The surface this nanobody covers on ribosomal protein uL22 from Syntrophus aciditrophicus is a partly hydrophobic helical face beside a loop with exposed backbone and acidic side chains. All structures and binding effects here are predictions from modelled interfaces, not measurements.

Target: MEAKATAKYIRISPQKARLVVDLIRGKKVDDAREILNYSRKRSGQIVGKVLKSAFANAVQNPNIDEKILFVKEIFVDQGPSMKRWRARAQGRAASIKKRMSHITVILDEK

Starting nanobody: DVQLQESGGGLVQAGGSLRLSCAASGSSLRDYTVGWWRQAPGKEREFVARIGSYDIIVLADSVKGRFTISIDSAENTLALQMNRLKPEDTAVYYCFAQDGVDYWGQGTQVTVSS

Computed backbone of the complex, before any changes:
């Protein structure tokens, strides 16, 4: 039985988020949790919250064996971009693009 | 391997309270998902309560607001506090622990009289 959680509009670039999600794809939930705890990066904390949400959804089914739950699918979609303006040395503003991510975790029993 | 022994069952009047205890030996309960199932005569075993990873507690709808589950790590025991008991709560209550393999206690009888 699959359980899913998605976090949308996370202020982290998809490229940075994918580095973290690739570490835990296919891992048992308890192993993934440890990997993310050792990360000490903001991206690891963010992905960890999505993992916890998916896990909370999964365990609402009383027949689930929590110890064999694993990250069946995990992926990052590009969200909207935010434009920010920065002053240049010549007094002109230049546009900068701040990217967002949507992170999805799907758990299943192994 | 973990060995589980329930205690605290008995006869109680409707509206009363009872506290079940499950003593574990051989391993720490913190290494498992732990909880309670119950079985009334002639019925299938029914989920009651569970506590596991992230300390997330799941209660069956029929017992929410009346039952509380907790772990005492120092005593290595699992408890089920049962309040406002109903005759429908009459069953053998089994402690369980899970780590990919299921471990069960022998059960303790709870009887709730009208």

Numbering is sequential along each chain, with no antibody scheme. Swapped positions are the binder's, and the residues they touch are the target's. The starting design is the first running best.

The first variant swaps R to I at position 50 and D to E at position 99. In CDR2, R50 hydrogen-bonds to the target's loop backbone and pairs with E66, while CDR3's D99 grazes K67. These swaps presumably make the binder far inferior to the running best. No reliable pose emerges, perhaps because isoleucine cannot replace those polar bonds.

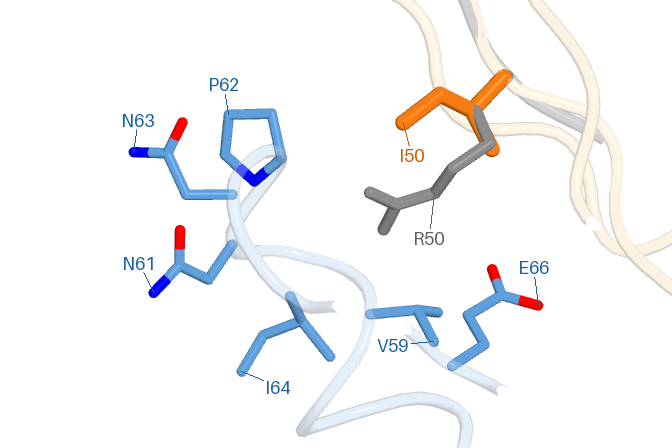
R to I at position 50 near target V59, P62 and E66, with the old side chain gray, the new one orange and target residues blue. Throughout, dashed lines are the polar contacts of just the one model drawn; only those that persist from model to model count as bonds in the text.

Next is Y to I at position 54, where the tyrosine rests against target R33, K52 and F55. Per the model, binding moves sharply downward, with no dependable pose. This patch probably needs a broad ring.

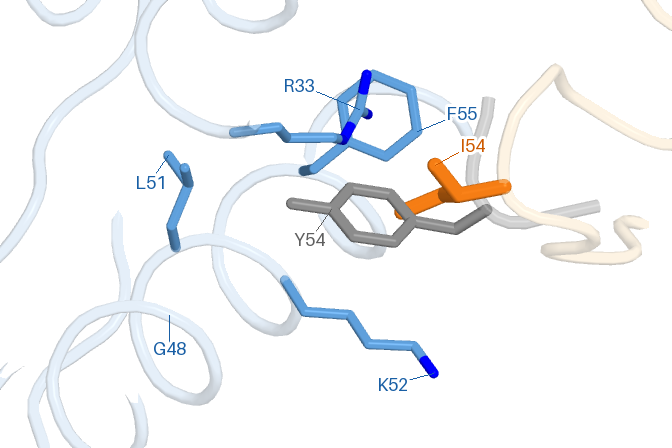
Y to I at position 54, near target R33, K52 and F55.

Now take G to N at position 52 with S to M at position 53. G52 brushes E66, while S53 bonds to target D30 and E66 and leans on F55. Predicted affinity falls steeply. The model cannot settle on a pose, so the cause stays open.

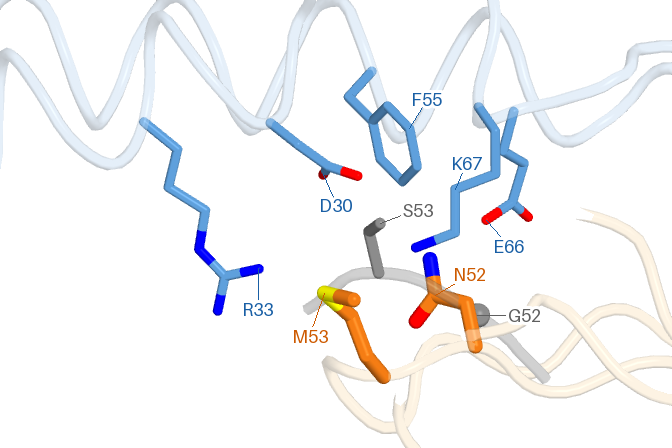
G to N at 52 and S to M at 53, near target D30, F55 and E66.

Another variant tries Y to W at position 54, the ring lying on target R33, K52 and F55. The binder is expected to gain affinity, and this becomes the running best. Tryptophan keeps those contacts and reaches V29 and L51, so the gain likely comes from burying more hydrophobic surface.

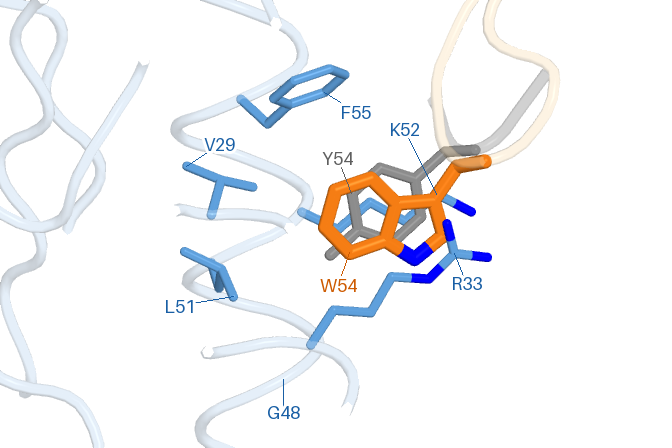
Y to W at position 54, near target V29, L51 and F55.

Then come I to N at position 56 and Q to R at position 98. I56 covers K52, F55 and A56, and Q98 sits against D65. The binder is predicted to attach less firmly. R98 bonds to the N63 backbone, but N56 keeps only F55, and binder T33 and R50 lose bonds to E66. Thinner packing may contribute.

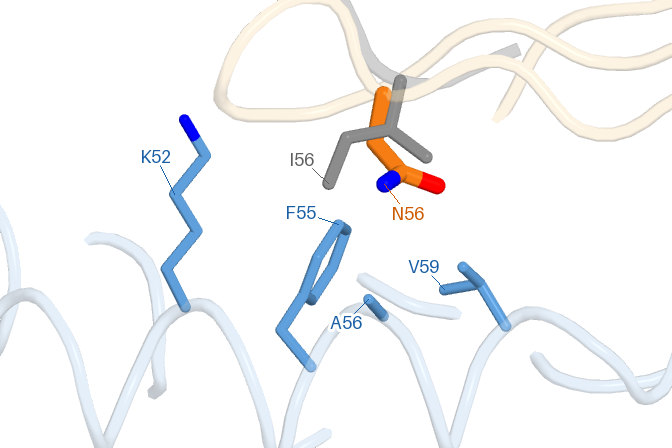
I to N at position 56, near target K52, F55 and A56.

The next variant pairs T to R at position 33 with I to N at position 56. CDR1's T33 hydrogen-bonds to E66, and I56 lies on the helical face. The pair presumably leaves the binder far inferior, and no convincing pose appears. Crowding near E66 could be compounding poorer packing.

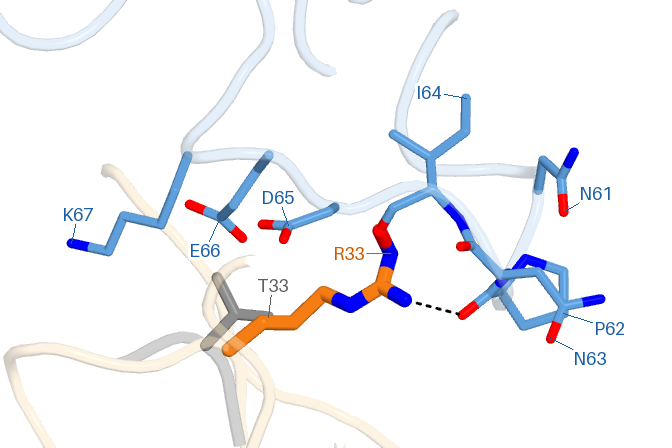
T to R at position 33, near target P62, D65 and E66.

Consider Y to T at position 32 with G to Y at position 52, where the old residues only skim K67 and E66 respectively. Modelled binding moves upward, and both swaps carry forward. T32 remains peripheral, but Y52 packs against F55, V59, P62, I64 and E66 and bonds to the loop backbone. It plausibly fills space that glycine leaves empty.

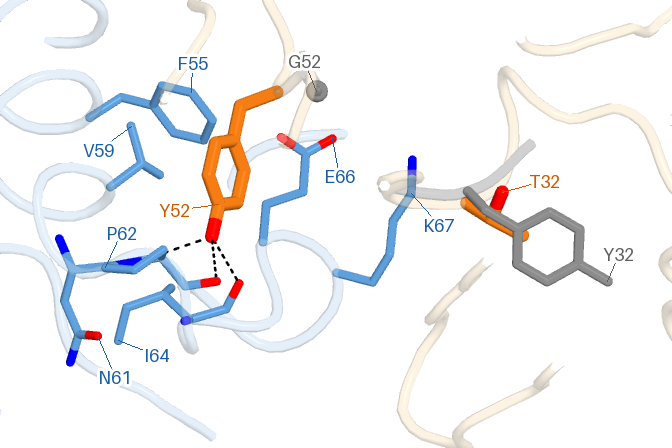
G to Y at 52 and Y to T at 32, near target F55, V59 and K67.

Next are D to H at position 31 and T to H at position 33. D31 grazes K67, and T33 now just leans on E66. Computed affinity falls heavily, without a trustworthy pose. A ring may fit badly at 33, though the swaps cannot be separated.

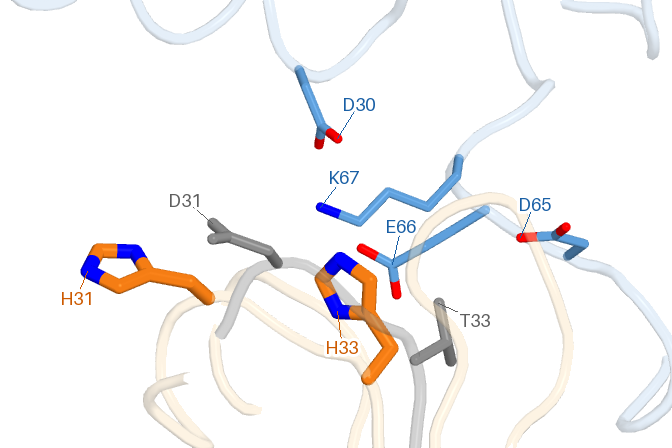
D to H at 31 and T to H at 33, near target E66 and K67.

Now try R to E at position 50 with D to Y at position 99. R50 bonds to the P62 backbone, and D99 brushes D65 and K67. The model expects a large loss in affinity and finds no firm pose. Glutamate may be unwelcome among backbone carbonyls and nearby acids.

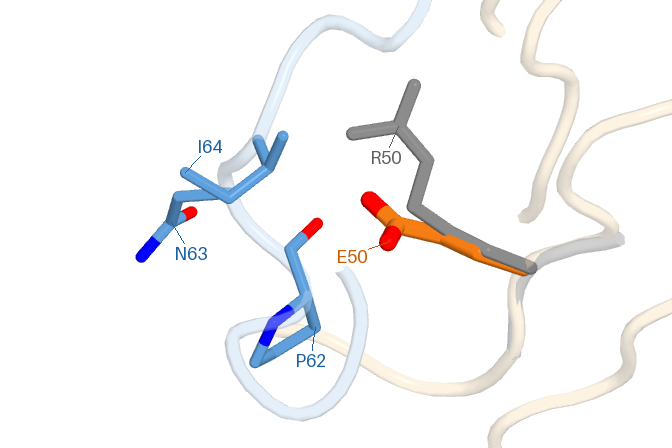
R to E at position 50, near target P62, N63 and I64.

Another pairing is R to N at position 50, again replacing the P62 backbone bond, and Q to R at position 98, which rests on D65. The binder should attach more firmly in the model, making this the running best. N50 hardly touches P62, while R98 bonds to the backbone of P62, N63 and I64. Arginine seems to take over the loop from CDR3, perhaps helped by the smaller residue at 50.

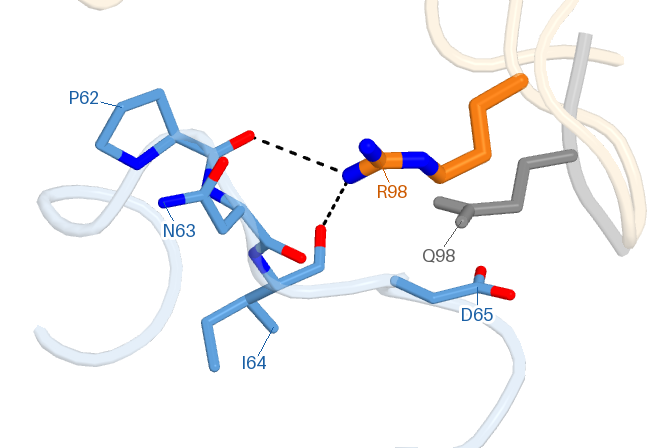
Q to R at position 98, near target P62, N63, I64 and D65.

Here T to R at position 33 comes alone, replacing a hydrogen bond to E66. It presumably makes the binder inferior to the running best. The arginine forms a salt bridge with E66 and reaches the P62 backbone, but binder D31, W37 and S53 each lose a contact. Its bulk probably disturbs the surrounding fit.

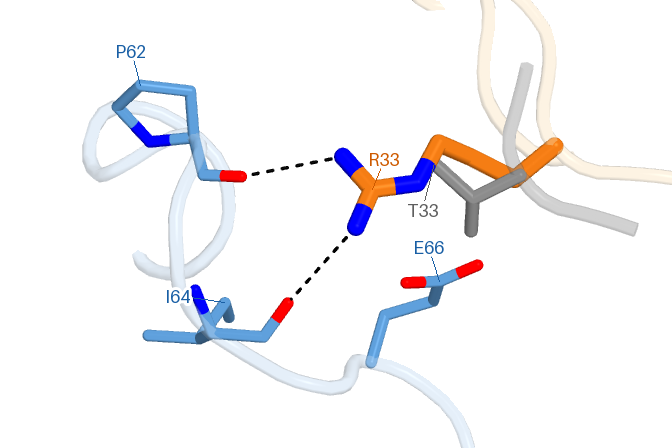
T to R at position 33, near target P62, I64 and E66.

The following variant combines D to E at position 31 with T to R at position 33. D31's backbone bonds to K67, and T33 bonds to E66. Per the model, binding moves downward. The salt bridge forms, but E31 has no stable contact and binder S53 loses its bonds to E66, again suggesting a disturbed fit.

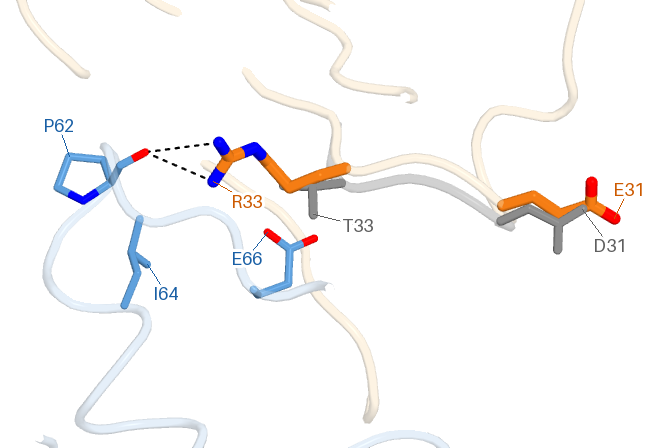
D to E at 31 and T to R at 33, near target P62 and E66.

Then T to R at position 33, the E66 partner, joins D to N at position 99, which has no lasting contact. Predicted affinity falls. N99 stays unengaged, and the arginine touches P62 and E66 without a salt bridge. Binder D31, W37 and Y52 lose contacts, consistent with crowding.

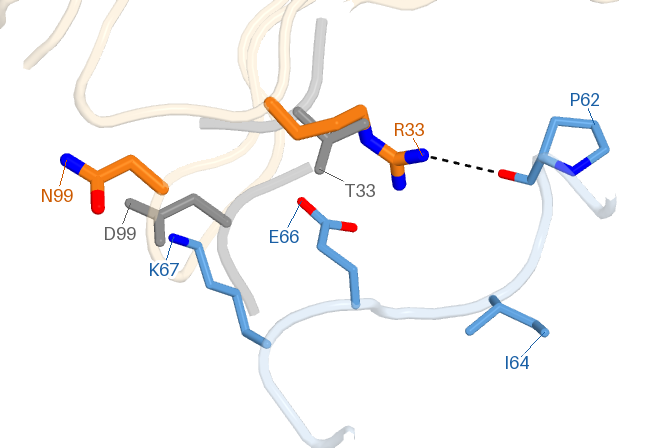
T to R at 33 and D to N at 99, near target E66 and K67.

Next come T to Y at position 32 and Y to G at position 52. T32 skims E66, while Y52 packs on F55, V59 and E66 and bonds to the V59 backbone. A loss in affinity is expected. Both replacements make only glancing contact, so the emptied space at 52 is the likelier cause.

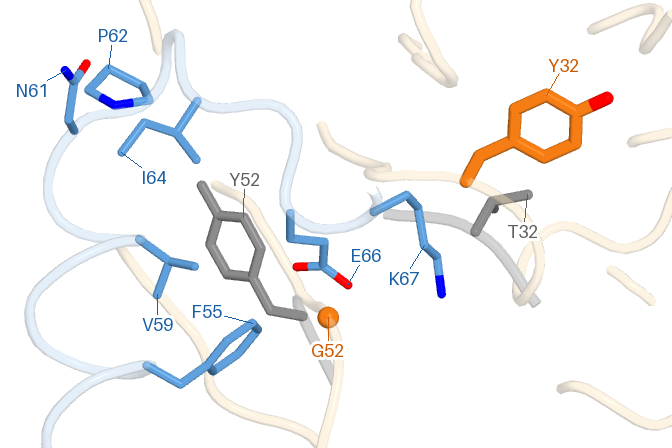
T to Y at 32 and Y to G at 52, near target F55, V59 and E66.

Now take N to R at position 50, which grazes P62, with Y to G at position 52, the ring against F55 and V59. The binder is predicted to attach far less firmly. R50 regains backbone bonds, but the ring's packing is gone and binder R98 loses its P62 bond. The arginines may compete for the loop.

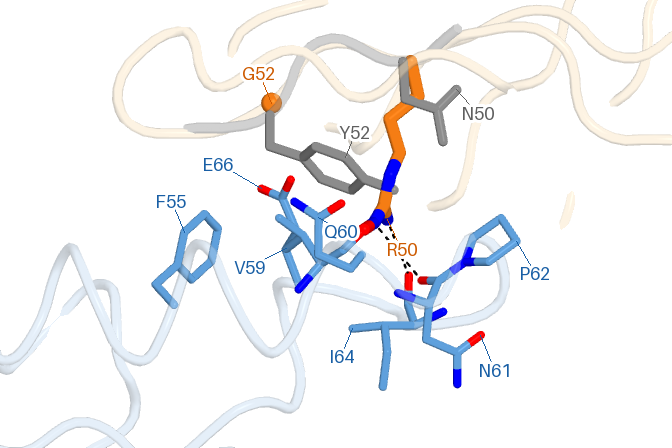
N to R at 50 and Y to G at 52, near target V59, P62 and I64.

Another variant has Y to H at position 52 and R to Y at position 98, replacing the ring on F55 and the arginine holding the loop backbone. This presumably makes the binder far inferior. No credible pose results, possibly because both anchors change together.

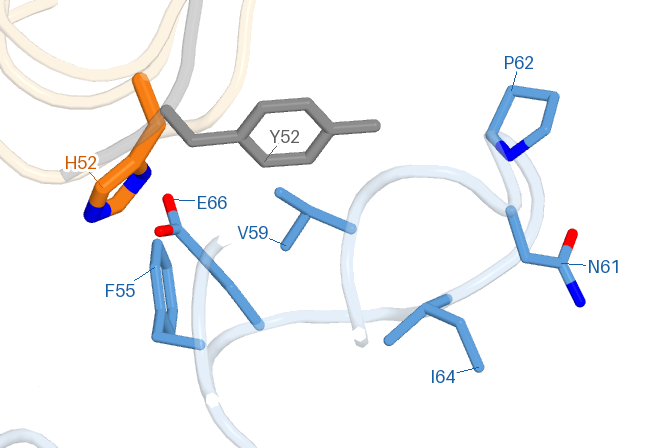
Y to H at position 52, near target F55, V59 and E66.

Then there is Y to R at position 52, the residue covering F55, V59 and E66, with D to E at the unengaged position 99. Modelled binding moves neither up nor down, and the running best stays. R52 keeps that packing and adds loop bonds and an E66 salt bridge, while E99 remains free. Bonds lost by binder D31 and R98 may offset those additions.

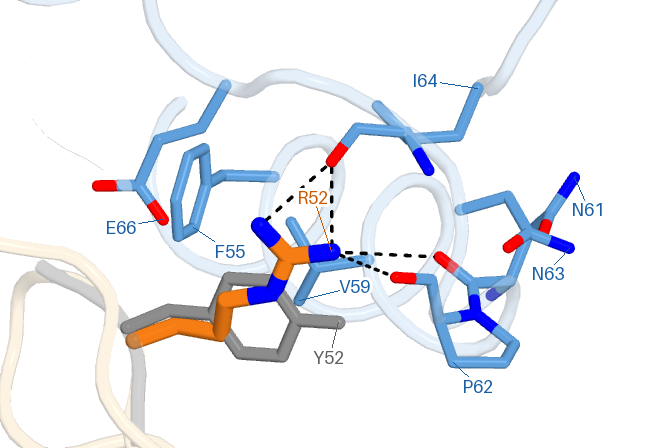
Y to R at position 52, near target F55, P62 and E66.

Consider S to Y at position 53 with V to I at position 58. S53 touches F55 and bonds to E66, and V58 contacts V59 and Q60. Computed affinity falls. Y53 packs on target D30, R33 and F55 but gives up the E66 bonds, and I58 loses Q60. The extra bulk apparently does not repay those losses.

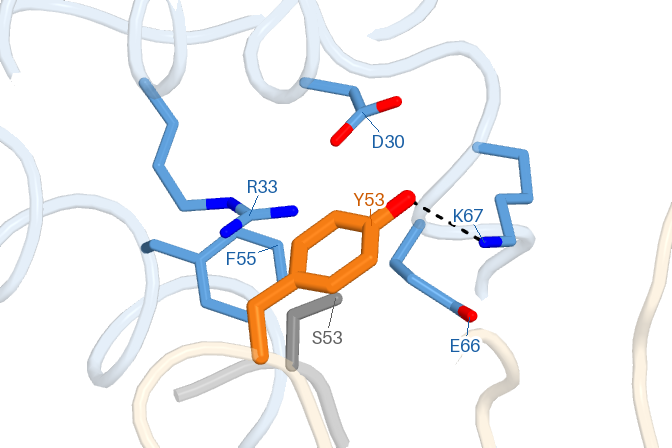
S to Y at position 53, near target D30, R33 and F55.

Now take W to F at position 54 and R to Q at position 98. W54 spans the patch from V29 to F55, and R98 holds the loop backbone. The model predicts a large loss in affinity and gives no secure pose. A smaller ring and weaker loop bonding could both contribute.

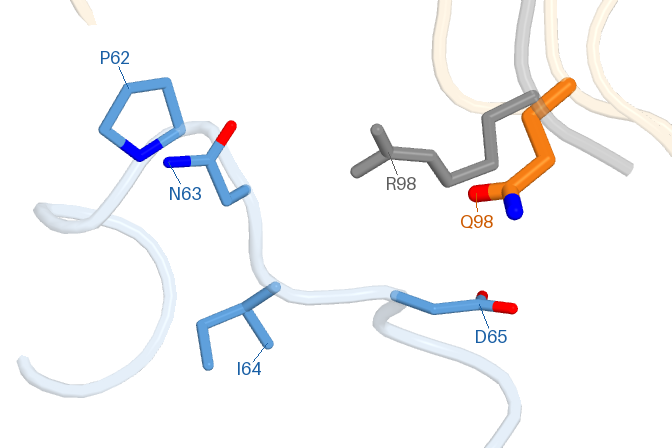
R to Q at position 98, near target P62, N63, I64 and D65.

The best design overall carries T32, N50, Y52, W54 and R98. It is predicted to bind far better than the start, with a confidently modelled interface.

Final nanobody: DVQLQESGGGLVQAGGSLRLSCAASGSSLRDTTVGWWRQAPGKEREFVANIYSWDIIVLADSVKGRFTISIDSAENTLALQMNRLKPEDTAVYYCFARDGVDYWGQGTQVTVSS

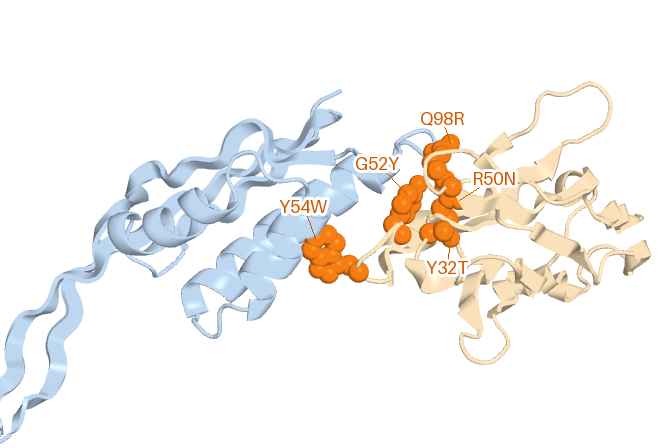
The final complex, with the target pale blue, the binder pale orange and side chains that differ from the start as orange spheres.

For this target, the predictions favor a large aromatic at binder position 54, ideally tryptophan, over target V29, L51 and F55. Position 52 wants a long side chain that both packs and hydrogen-bonds, such as tyrosine or arginine. They also favor arginine at 98 against the loop backbone, together with asparagine at 50. Small hydroxyl residues at 33 and 53 suit E66, hydrophobic I56 and V58 cover the helical face, and the binder's framework W37 and F47 rest on P62.

The predictions argue against shrinking 54, returning to glycine at 52, or adding bulk at 33, even for a salt bridge. Isoleucine or glutamate at 50, larger residues at 53 and asparagine at 56 also look unfavorable, though each appears only alongside another swap.